# Side chain by side chain: a nanobody against a Streptomyces cupin

The target was a cupin domain-containing protein from Streptomyces: MTAVDLFSSMIRLGPDGDARAEERRMSPDLDGWTVVTLHVDSDADAHPESWECHTDGEEVMCVLTGAVRVHFRGETDPRDPDGELAARLGPGTACVVPRGRWHRITVEEPSDIMAFARIAGTRMERRTGW

The starting binder was a nanobody (VHH): QVQLQESGGGLVQAGGSLRLSCTTSGFTFGPLLSSWFRQAPGEEREFVGAIQAWGGDTDYADSVKGRFTISRDNAKNTFYLQMNSLKTEDTAVYYCARLDATSFLLLKLVWGQGTQVTVSS

In silico complex, binder last:
């Protein structure tokens, strides 16, 4: 058993119940679930110009330290850059982002976030500034 | 540091065609979204189209749909804008932009310097 630094590694969860630590990467061939921890100091660390969704599954977002808000792009006006507040998360809380739901986060306090997602289905769309 | 450079701009007659290229240099963990924008003198920058890096889905502004096509060549770290049936209102400086991962889930928007396209009547 080898301890891993969860801020510099990722853990891949296989369909047969296997789990392994790997160096972090972004790739369309990352099938299955991936677990990472991210540190964000402010909105600038959370791609504020963009909406994100995951088409291959839901996303679980857990806050370990700090405070963030989760926003959904509006269904009636998808071009409204503000969207709709979906959740406020503090330490020990989590939310589940539905499959294909366009979302973003804003940062109230510097935060450590643990995320579980199927990375291969990640999509990005413009919000503001581009 | 990721840098983008457009090429292929120039002068072309209305009804003609032109192909722009956007080439990436520098280190990146990979793009998630690659886009083209344009800006005519005195106007705000306008979205032209985008391609998802994964899966190849495209999106276009209504003003260019059916005339412009975005494609990519991952081996050359390059994506393209094929512009057909050009009109004088397509005259603008064209910019490429990419939303690239600098680390896992920490994405950065990067802009090119622009290339002039002039469509004469």
């Amino acid at each position: 058993m080898t301890a891993v630094d969860l801020f510099s590694s990722m853990i891949r969860l296989g369909p047969d119940g296997d789990a392994r630590a790997e160096e972090r990467r972004m790739s369309p061939d990352l099938d299955g679930w991936t677990v990472v921890t991210l540190h964000v100091d402010s909105d600038a660390d959370a791609h504020p110009e963009s909406w994100e969704c995951h088409t291959d599954g839901e996303e679980v977002m857990c806050v370990l330290t700090g405070a963030v808000r989760v926003h959904f792009r509006g269904e009636t006006d998808p071009r409204d850059p503000d969207g709709e507040l979906a959740a406020r998360l503090g330490p020990g809380t989590a939310c589940v982002v539905p499959r294909g739901r366009w979302h973003r986060i804003t940062v109230e306090e510097p935060s450590d976030i643990m995320a579980f997602a199927r990375i291969a289905g990640t999509r990005m769309e413009r919000r503001t500034g581009w | 540091q990721v840098q983008l450079q457009e090429s292929g701009g120039g002068l072309v007659q209305a009804g003609g065609s032109l192909r722009l290229s956007c080439t990436t240099s520098g280190f990146t963990f990979g793009p998630l979204l690659s886009s083209w924008f344009r800006q005519a003198p005195g106007e705000e920058r306008e979205f032209v189209g985008a391609i998802q890096a994964w899966g190849g889905d495209t999106d276009y502004a209504d003003s260019v749909k059916g005339r412009f096509t975005i494609s990519r060549d991952n081996a050359k770290n390059t994506f393209y804008l094929q512009m057909n049936s050009l009109k004088t209102e397509d005259t603008a400086v064209y910019y490429c932009a990419r939303l690239d991962a600098t680390s896992f889930l920490l994405l950065k928007l990067v802009w090119g310097q622009g290339t002039q396209v002039t469509v004469s009547s």

Numbering runs sequentially along each chain, without an antibody scheme. The site included the target's strand T122–R126, its R24–P28 loop, nearby V36, L38, D45 and H47, and its terminal W130. The binder met it with all three CDR loops and some framework.

Every structure and outcome here was computed, and none was measured. Each candidate was compared with the template, the best design up to that point.

## S35D and L105A

Binder S35, in CDR1, grazed the target's W130, while L105, in CDR3, rested on target L38. Modeling suggested that S35D with L105A loosened binding. No reliable pose emerged, but a charge beside an indole ring or the loss of leucine's bulk could have been responsible.

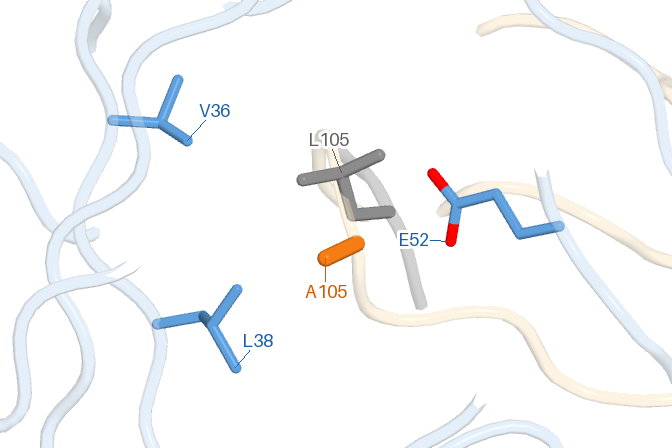
L105A near target V36, L38 and E52, with the old side chain gray, the new one orange and target residues blue. The close-ups each come from a single predicted structure, whose polar contacts are dashed; the text follows the consensus of the predictions, so the two can differ.

## F29P and L99I

CDR1's F29 brushed target M26, and CDR3's L99 lay against target M124 and W130. Carrying F29P and L99I, the binder was predicted to bind less readily. Its placement was uncertain. Proline may have constrained the loop, or isoleucine's branching may have fitted poorly.

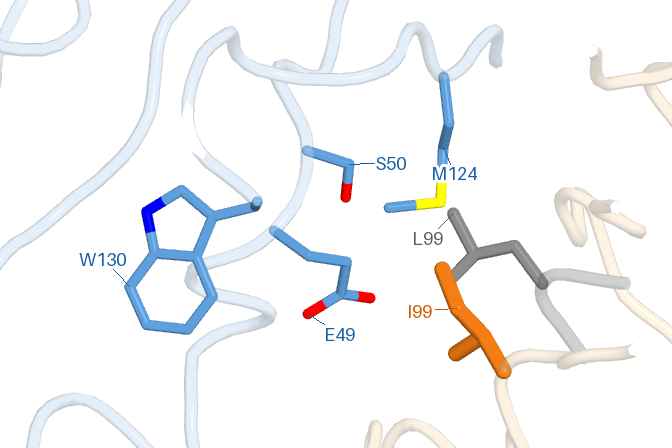
L99I with target E49, S50, M124 and W130.

## F29R and L105W

This candidate put arginine at the light contact with target M26 and tryptophan at the contact with target L38. The pair appeared to impair predicted binding severely. With no dependable pose, added charge and excess bulk were only possible explanations.

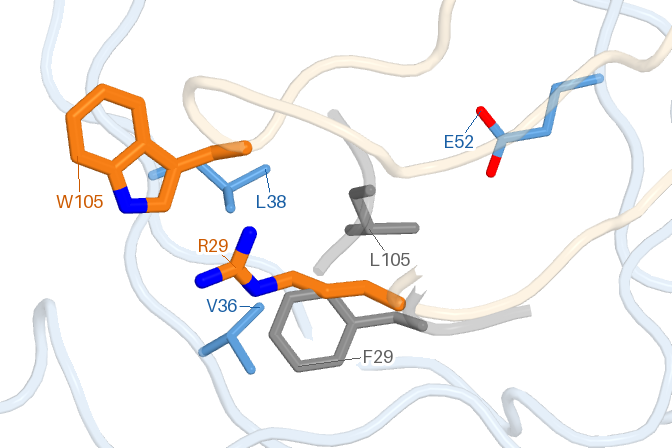
The L105W and F29R candidate laid onto the template's pose, with target V36, L38 and E52.

## W54F and F104S

CDR2's W54 sat among target M26, S27, P28, I119, A120 and T122, while CDR3's F104 touched target R24, M26, V36 and I119. The computed effect of shrinking both was strongly beneficial to affinity, and this became the template.

F54 kept tryptophan's partners, and its backbone hydrogen-bonded to target R123, as S104's did to target R24. Binder F29 gained a backbone hydrogen bond with target M26, and binder L105 moved from target L38 to R24 and R25. Less bulk perhaps let the loops settle together, though neither substitution was tested alone.

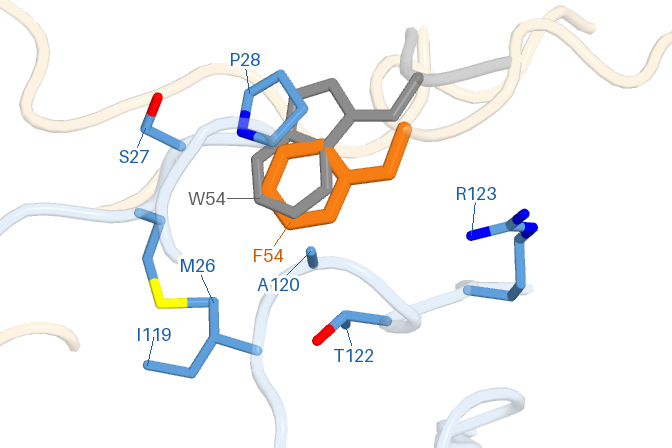
W54F among target M26, P28, I119, A120, T122 and R123.

## F29G and Q52N

Binder F29 now held the backbone of target M26. CDR2's Q52 lay along target R123 and hydrogen-bonded to the backbone of M124. Per the model, F29G with Q52N probably lowered affinity sharply. The complex was unresolved, but asparagine may have been too short for that bond, and glycine may have slackened CDR1.

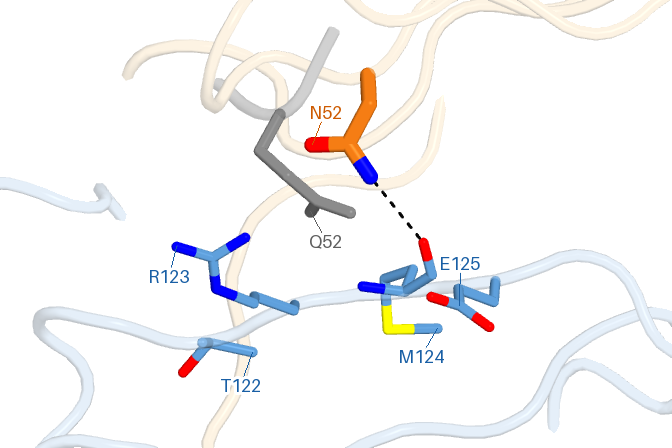
Q52N beside target T122, R123, M124 and E125.

## G30D, F54W and G55D

Binder G30 and G55 skimmed target M26 and R123 respectively, while F54 filled the patch around target P28 and I119. Modeling suggested that adding both aspartates and restoring tryptophan greatly loosened binding. There was no trustworthy pose to show which change mattered.

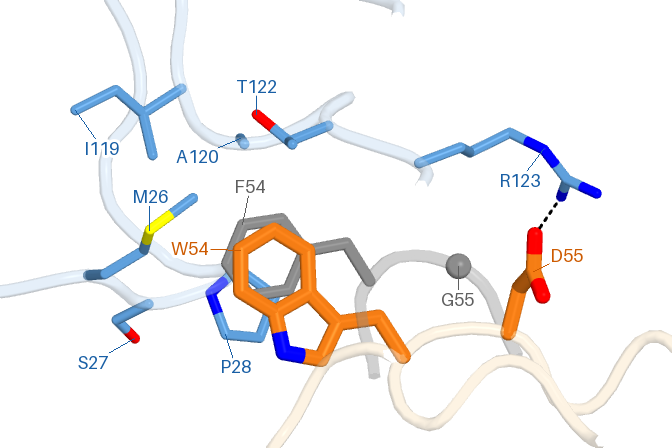
F54W and G55D with target M26, P28, I119 and R123.

## G30D and F54W

The same substitutions near target M26 and P28 came next, with binder G55 left alone. So modified, the binder was expected to bind far less readily, again without a settled pose. G55D was therefore unnecessary for the loss. The larger ring, the aspartate at 30, or both may have crowded the target loop.

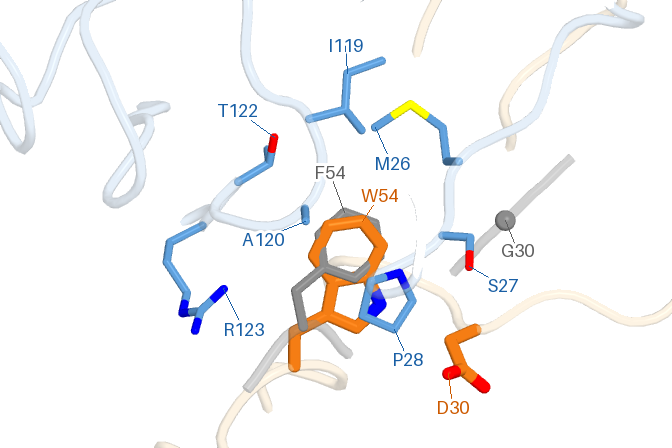
F54W and G30D with target M26, S27, P28 and I119.

## L99H and L107M

Both CDR3 leucines touched target M124, with L99 also reaching target W130 and L107 target H47. L99H with L107M appeared to impair modeled binding badly.

The pose shifted. H99 kept only target M124, and binder L33 and F37 also lost target W130. M107 reached target L38, A46, H47 and I105, adding a backbone hydrogen bond with H47. Those gains apparently could not offset the lost packing around W130.

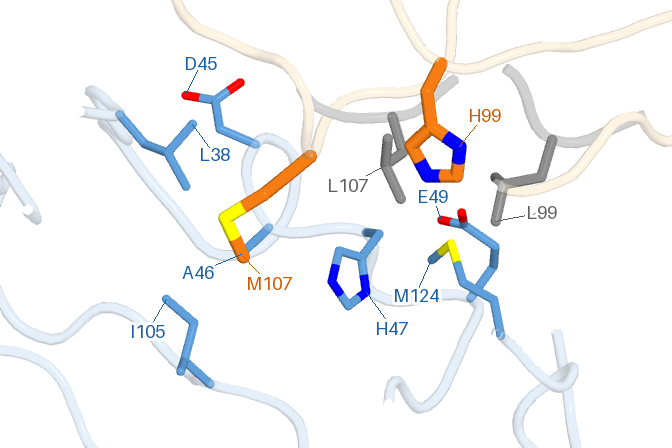
L107M and L99H with target L38, A46, H47, I105 and M124.

## L33Y and F54H

CDR1's L33 bridged target M124 and W130, and binder F54 occupied the target's P28/I119 patch. The predicted effect of L33Y and F54H on affinity was highly detrimental. No clear pose formed, and more polar rings may have suited these greasy contacts poorly.

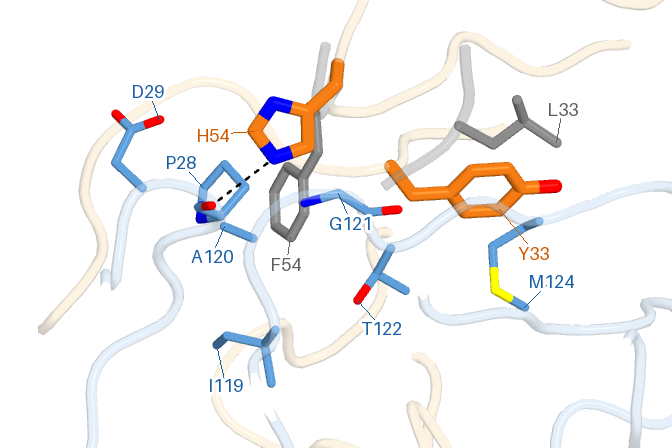
F54H and L33Y with target P28, I119, T122 and M124.

## A97Q and A101V

In CDR3, A97 met target W130 and A101 met target M26. Per the model, enlarging both probably cut affinity substantially.

V101 still touched M26, but Q97 found no steady partner. Binder L33 and F37 lost target W130, and binder F29 lost its backbone hydrogen bond. Glutamine was plausibly too large and polar for the space beside W130.

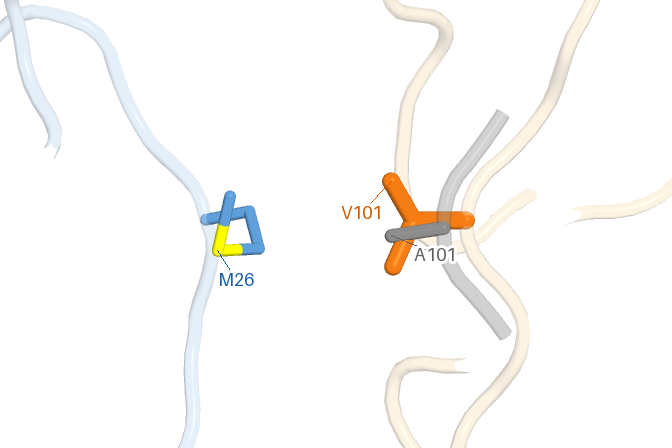
A101V beside target M26.

## L33W, F54Y and L109I

Binder L33 contacted target M124 and W130, F54 the P28/I119 patch, and CDR3's L109 target E49 and W130. Modeling suggested that L33W, F54Y and L109I together loosened binding considerably. The binder could not be placed reliably, so crowding by the larger aromatics remained a guess.

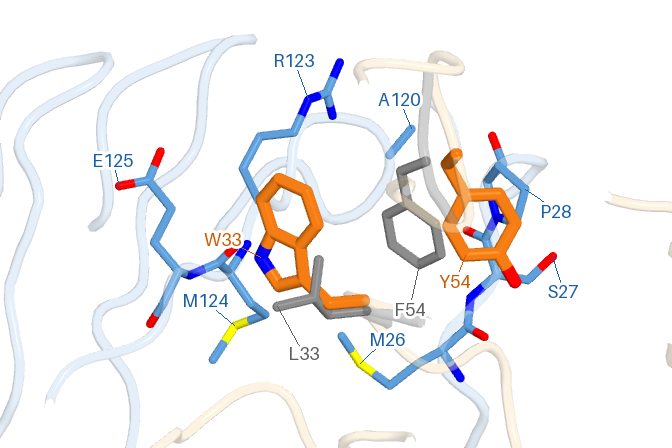
F54Y and L33W laid onto the template's pose, with target M26, P28, R123 and M124.

## A53V, L105F and L106I

CDR2's A53 had no steady target contact. Binder L105 leaned on target R24 and R25, and L106 on target L38 and D45. With A53V, L105F and L106I, the binder was predicted to bind more readily, and it became the template.

F105 covered target R24, M26 and V36, I106 kept target D45, and V53 still had no steady partner. Binder F29 traded its hydrogen bond for packing against target M26, and the bond to target R24 passed from binder S104 to S103. The new ring may have usefully filled the surface that binder F104 once covered.

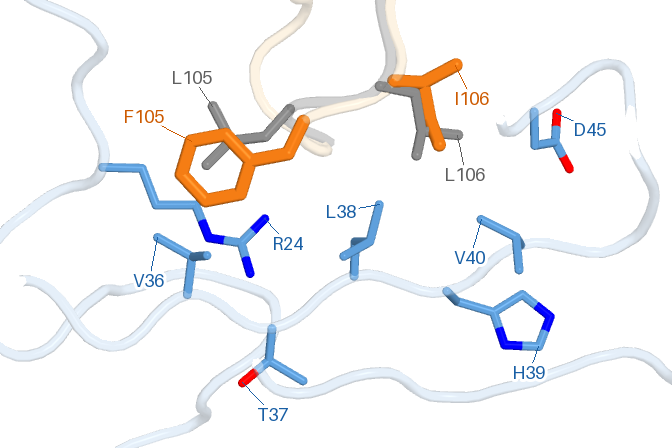
L105F and L106I with target R24, V36, L38 and D45.

## L33E and A101S

Binder L33 lay against target M124 and W130, and A101 against target M26. Making both polar appeared to impair computed binding heavily. No convincing pose remained, and the likeliest cost was placing glutamate's charge against methionine and tryptophan.

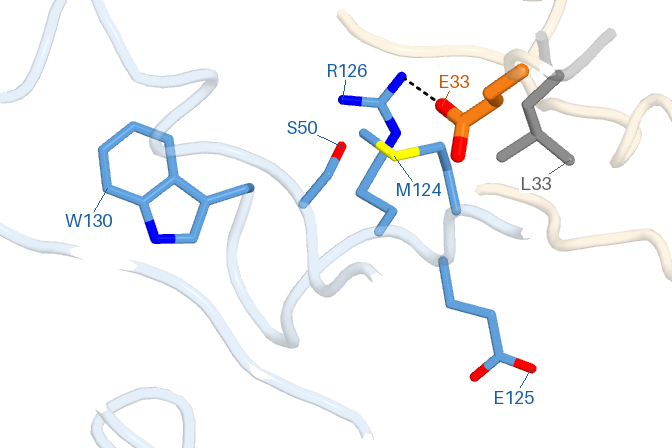
L33E near target M124, E125, R126 and W130.

## F29G and I106F

Binder F29 now spread across target R24, R25 and M26, while I106 touched target D45. The expected effect of F29G and I106F on affinity was strongly detrimental.

In a shifted pose, G29 only grazed target M26 and S27, and F106 met target L38. Binder L33 and F37 lost target W130, and F37 also lost target R126. Removing one ring and adding another may have tipped the binder away from the target's tail.

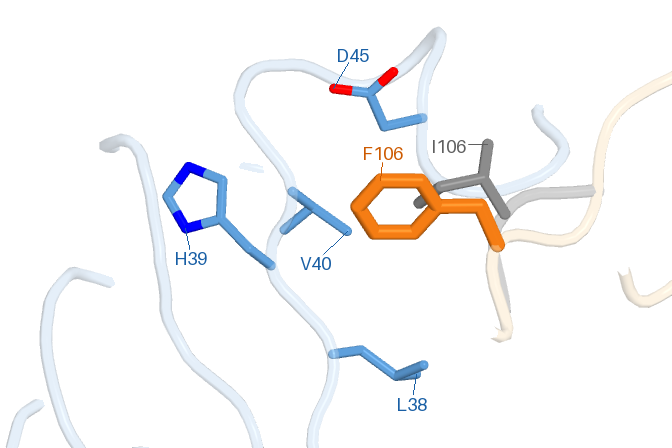
I106F with target L38, H39, V40 and D45.

## F29S, L33A and I106F

This candidate shrank binder F29, on target R24–M26, and L33, on target M124 and W130, while enlarging I106 beside target D45. Per the model, the combination probably lowered affinity steeply. The pose was uncertain, but stripping hydrophobic surface from CDR1 was a plausible cause.

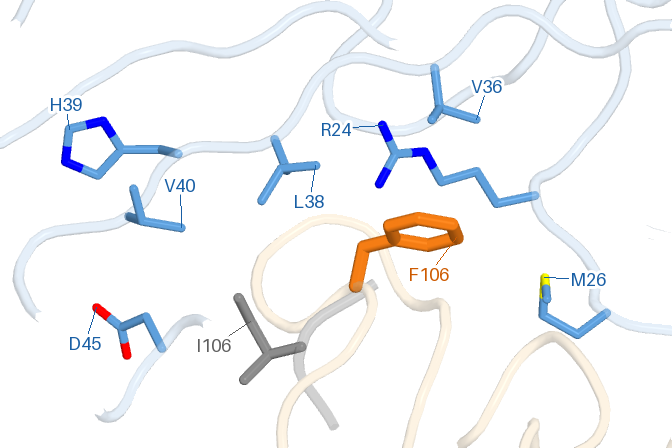
I106F with target R24, M26, V36, L38 and D45.

## G55D and L107I

Binder G55 made only glancing contact with target R123, and L107 sat against target H47 and M124. The modeled complex suggested that G55D with L107I tightened binding, and both were carried forward.

D55 formed a salt bridge with target R123, although binder F54 lost its backbone bond to that residue. I107 kept leucine's partners. The charge pair was the likelier source of the gain, but no candidate isolated it.

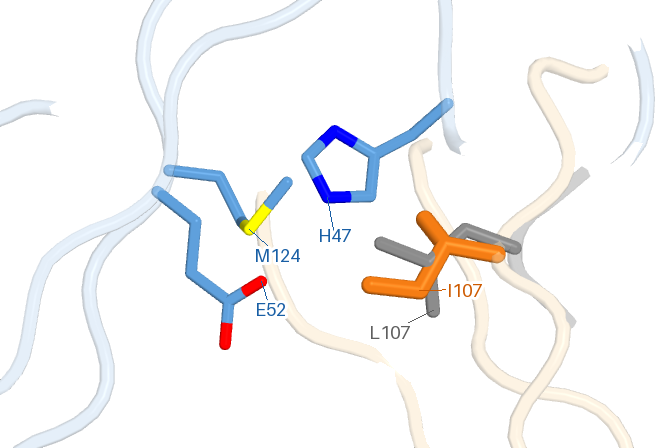
L107I with target H47, E52 and M124.

## Q52Y, A97I and I107L

Binder Q52 touched target R123 and bonded to M124's backbone, A97 met target W130, and I107 met target H47 and M124. Bearing Q52Y, A97I and I107L, the binder was predicted to bind far less readily. No firm pose emerged. Earlier templates had accommodated leucine at 107, so suspicion fell mainly on the bulkier residues at 52 and 97.

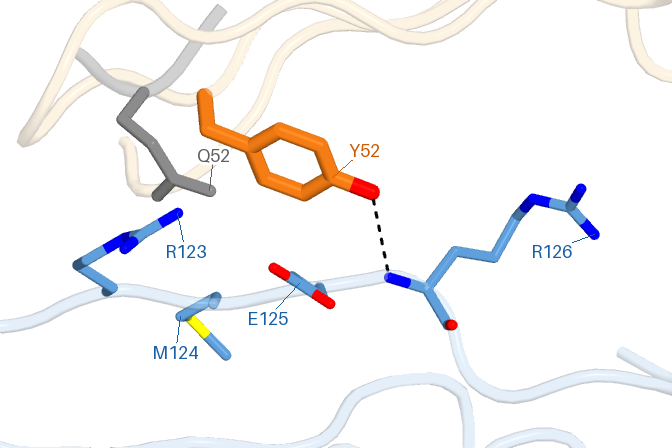
Q52Y beside target R123, M124, E125 and R126.

## The top-ranked design

The best design carried A53V, W54F, G55D, F104S, L105F, L106I and L107I, and its predicted binding was far better than that of the starting nanobody.

Its sequence was: QVQLQESGGGLVQAGGSLRLSCTTSGFTFGPLLSSWFRQAPGEEREFVGAIQVFDGDTDYADSVKGRFTISRDNAKNTFYLQMNSLKTEDTAVYYCARLDATSSFIIKLVWGQGTQVTVSS

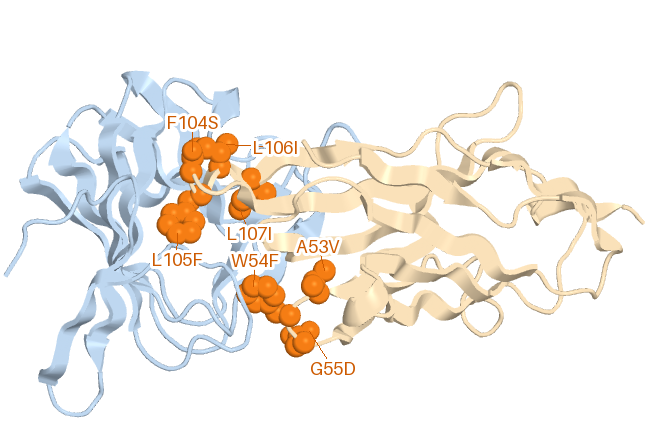
The whole final complex, with the target pale blue, the binder pale orange and side chains that differ from the start as orange spheres.

## What this target wants from a binder

The predictions favored compact hydrophobic packing around target M124 and W130, supplied by binder L33, L99, I107, L109 and a small A97, with framework F37 and W111 alongside. Every candidate seen to lose packing on W130 fared far worse.

Around the target's R24–P28 loop, they favored phenylalanine at binder positions 29, 54 and 105, with a small serine at 104 and an aliphatic residue at 106. Polar groups were favored where they had partners: binder Q52 at the backbone of target M124, and binder D55 and D57 in salt bridges with target R123.

Because substitutions came in groups, lessons about single positions remain inferences. With that caution, the predictions argued against removing the ring at binder position 29, using larger or more polar rings at 54, replacing Q52, and bringing charge or extra bulk to the positions around target W130.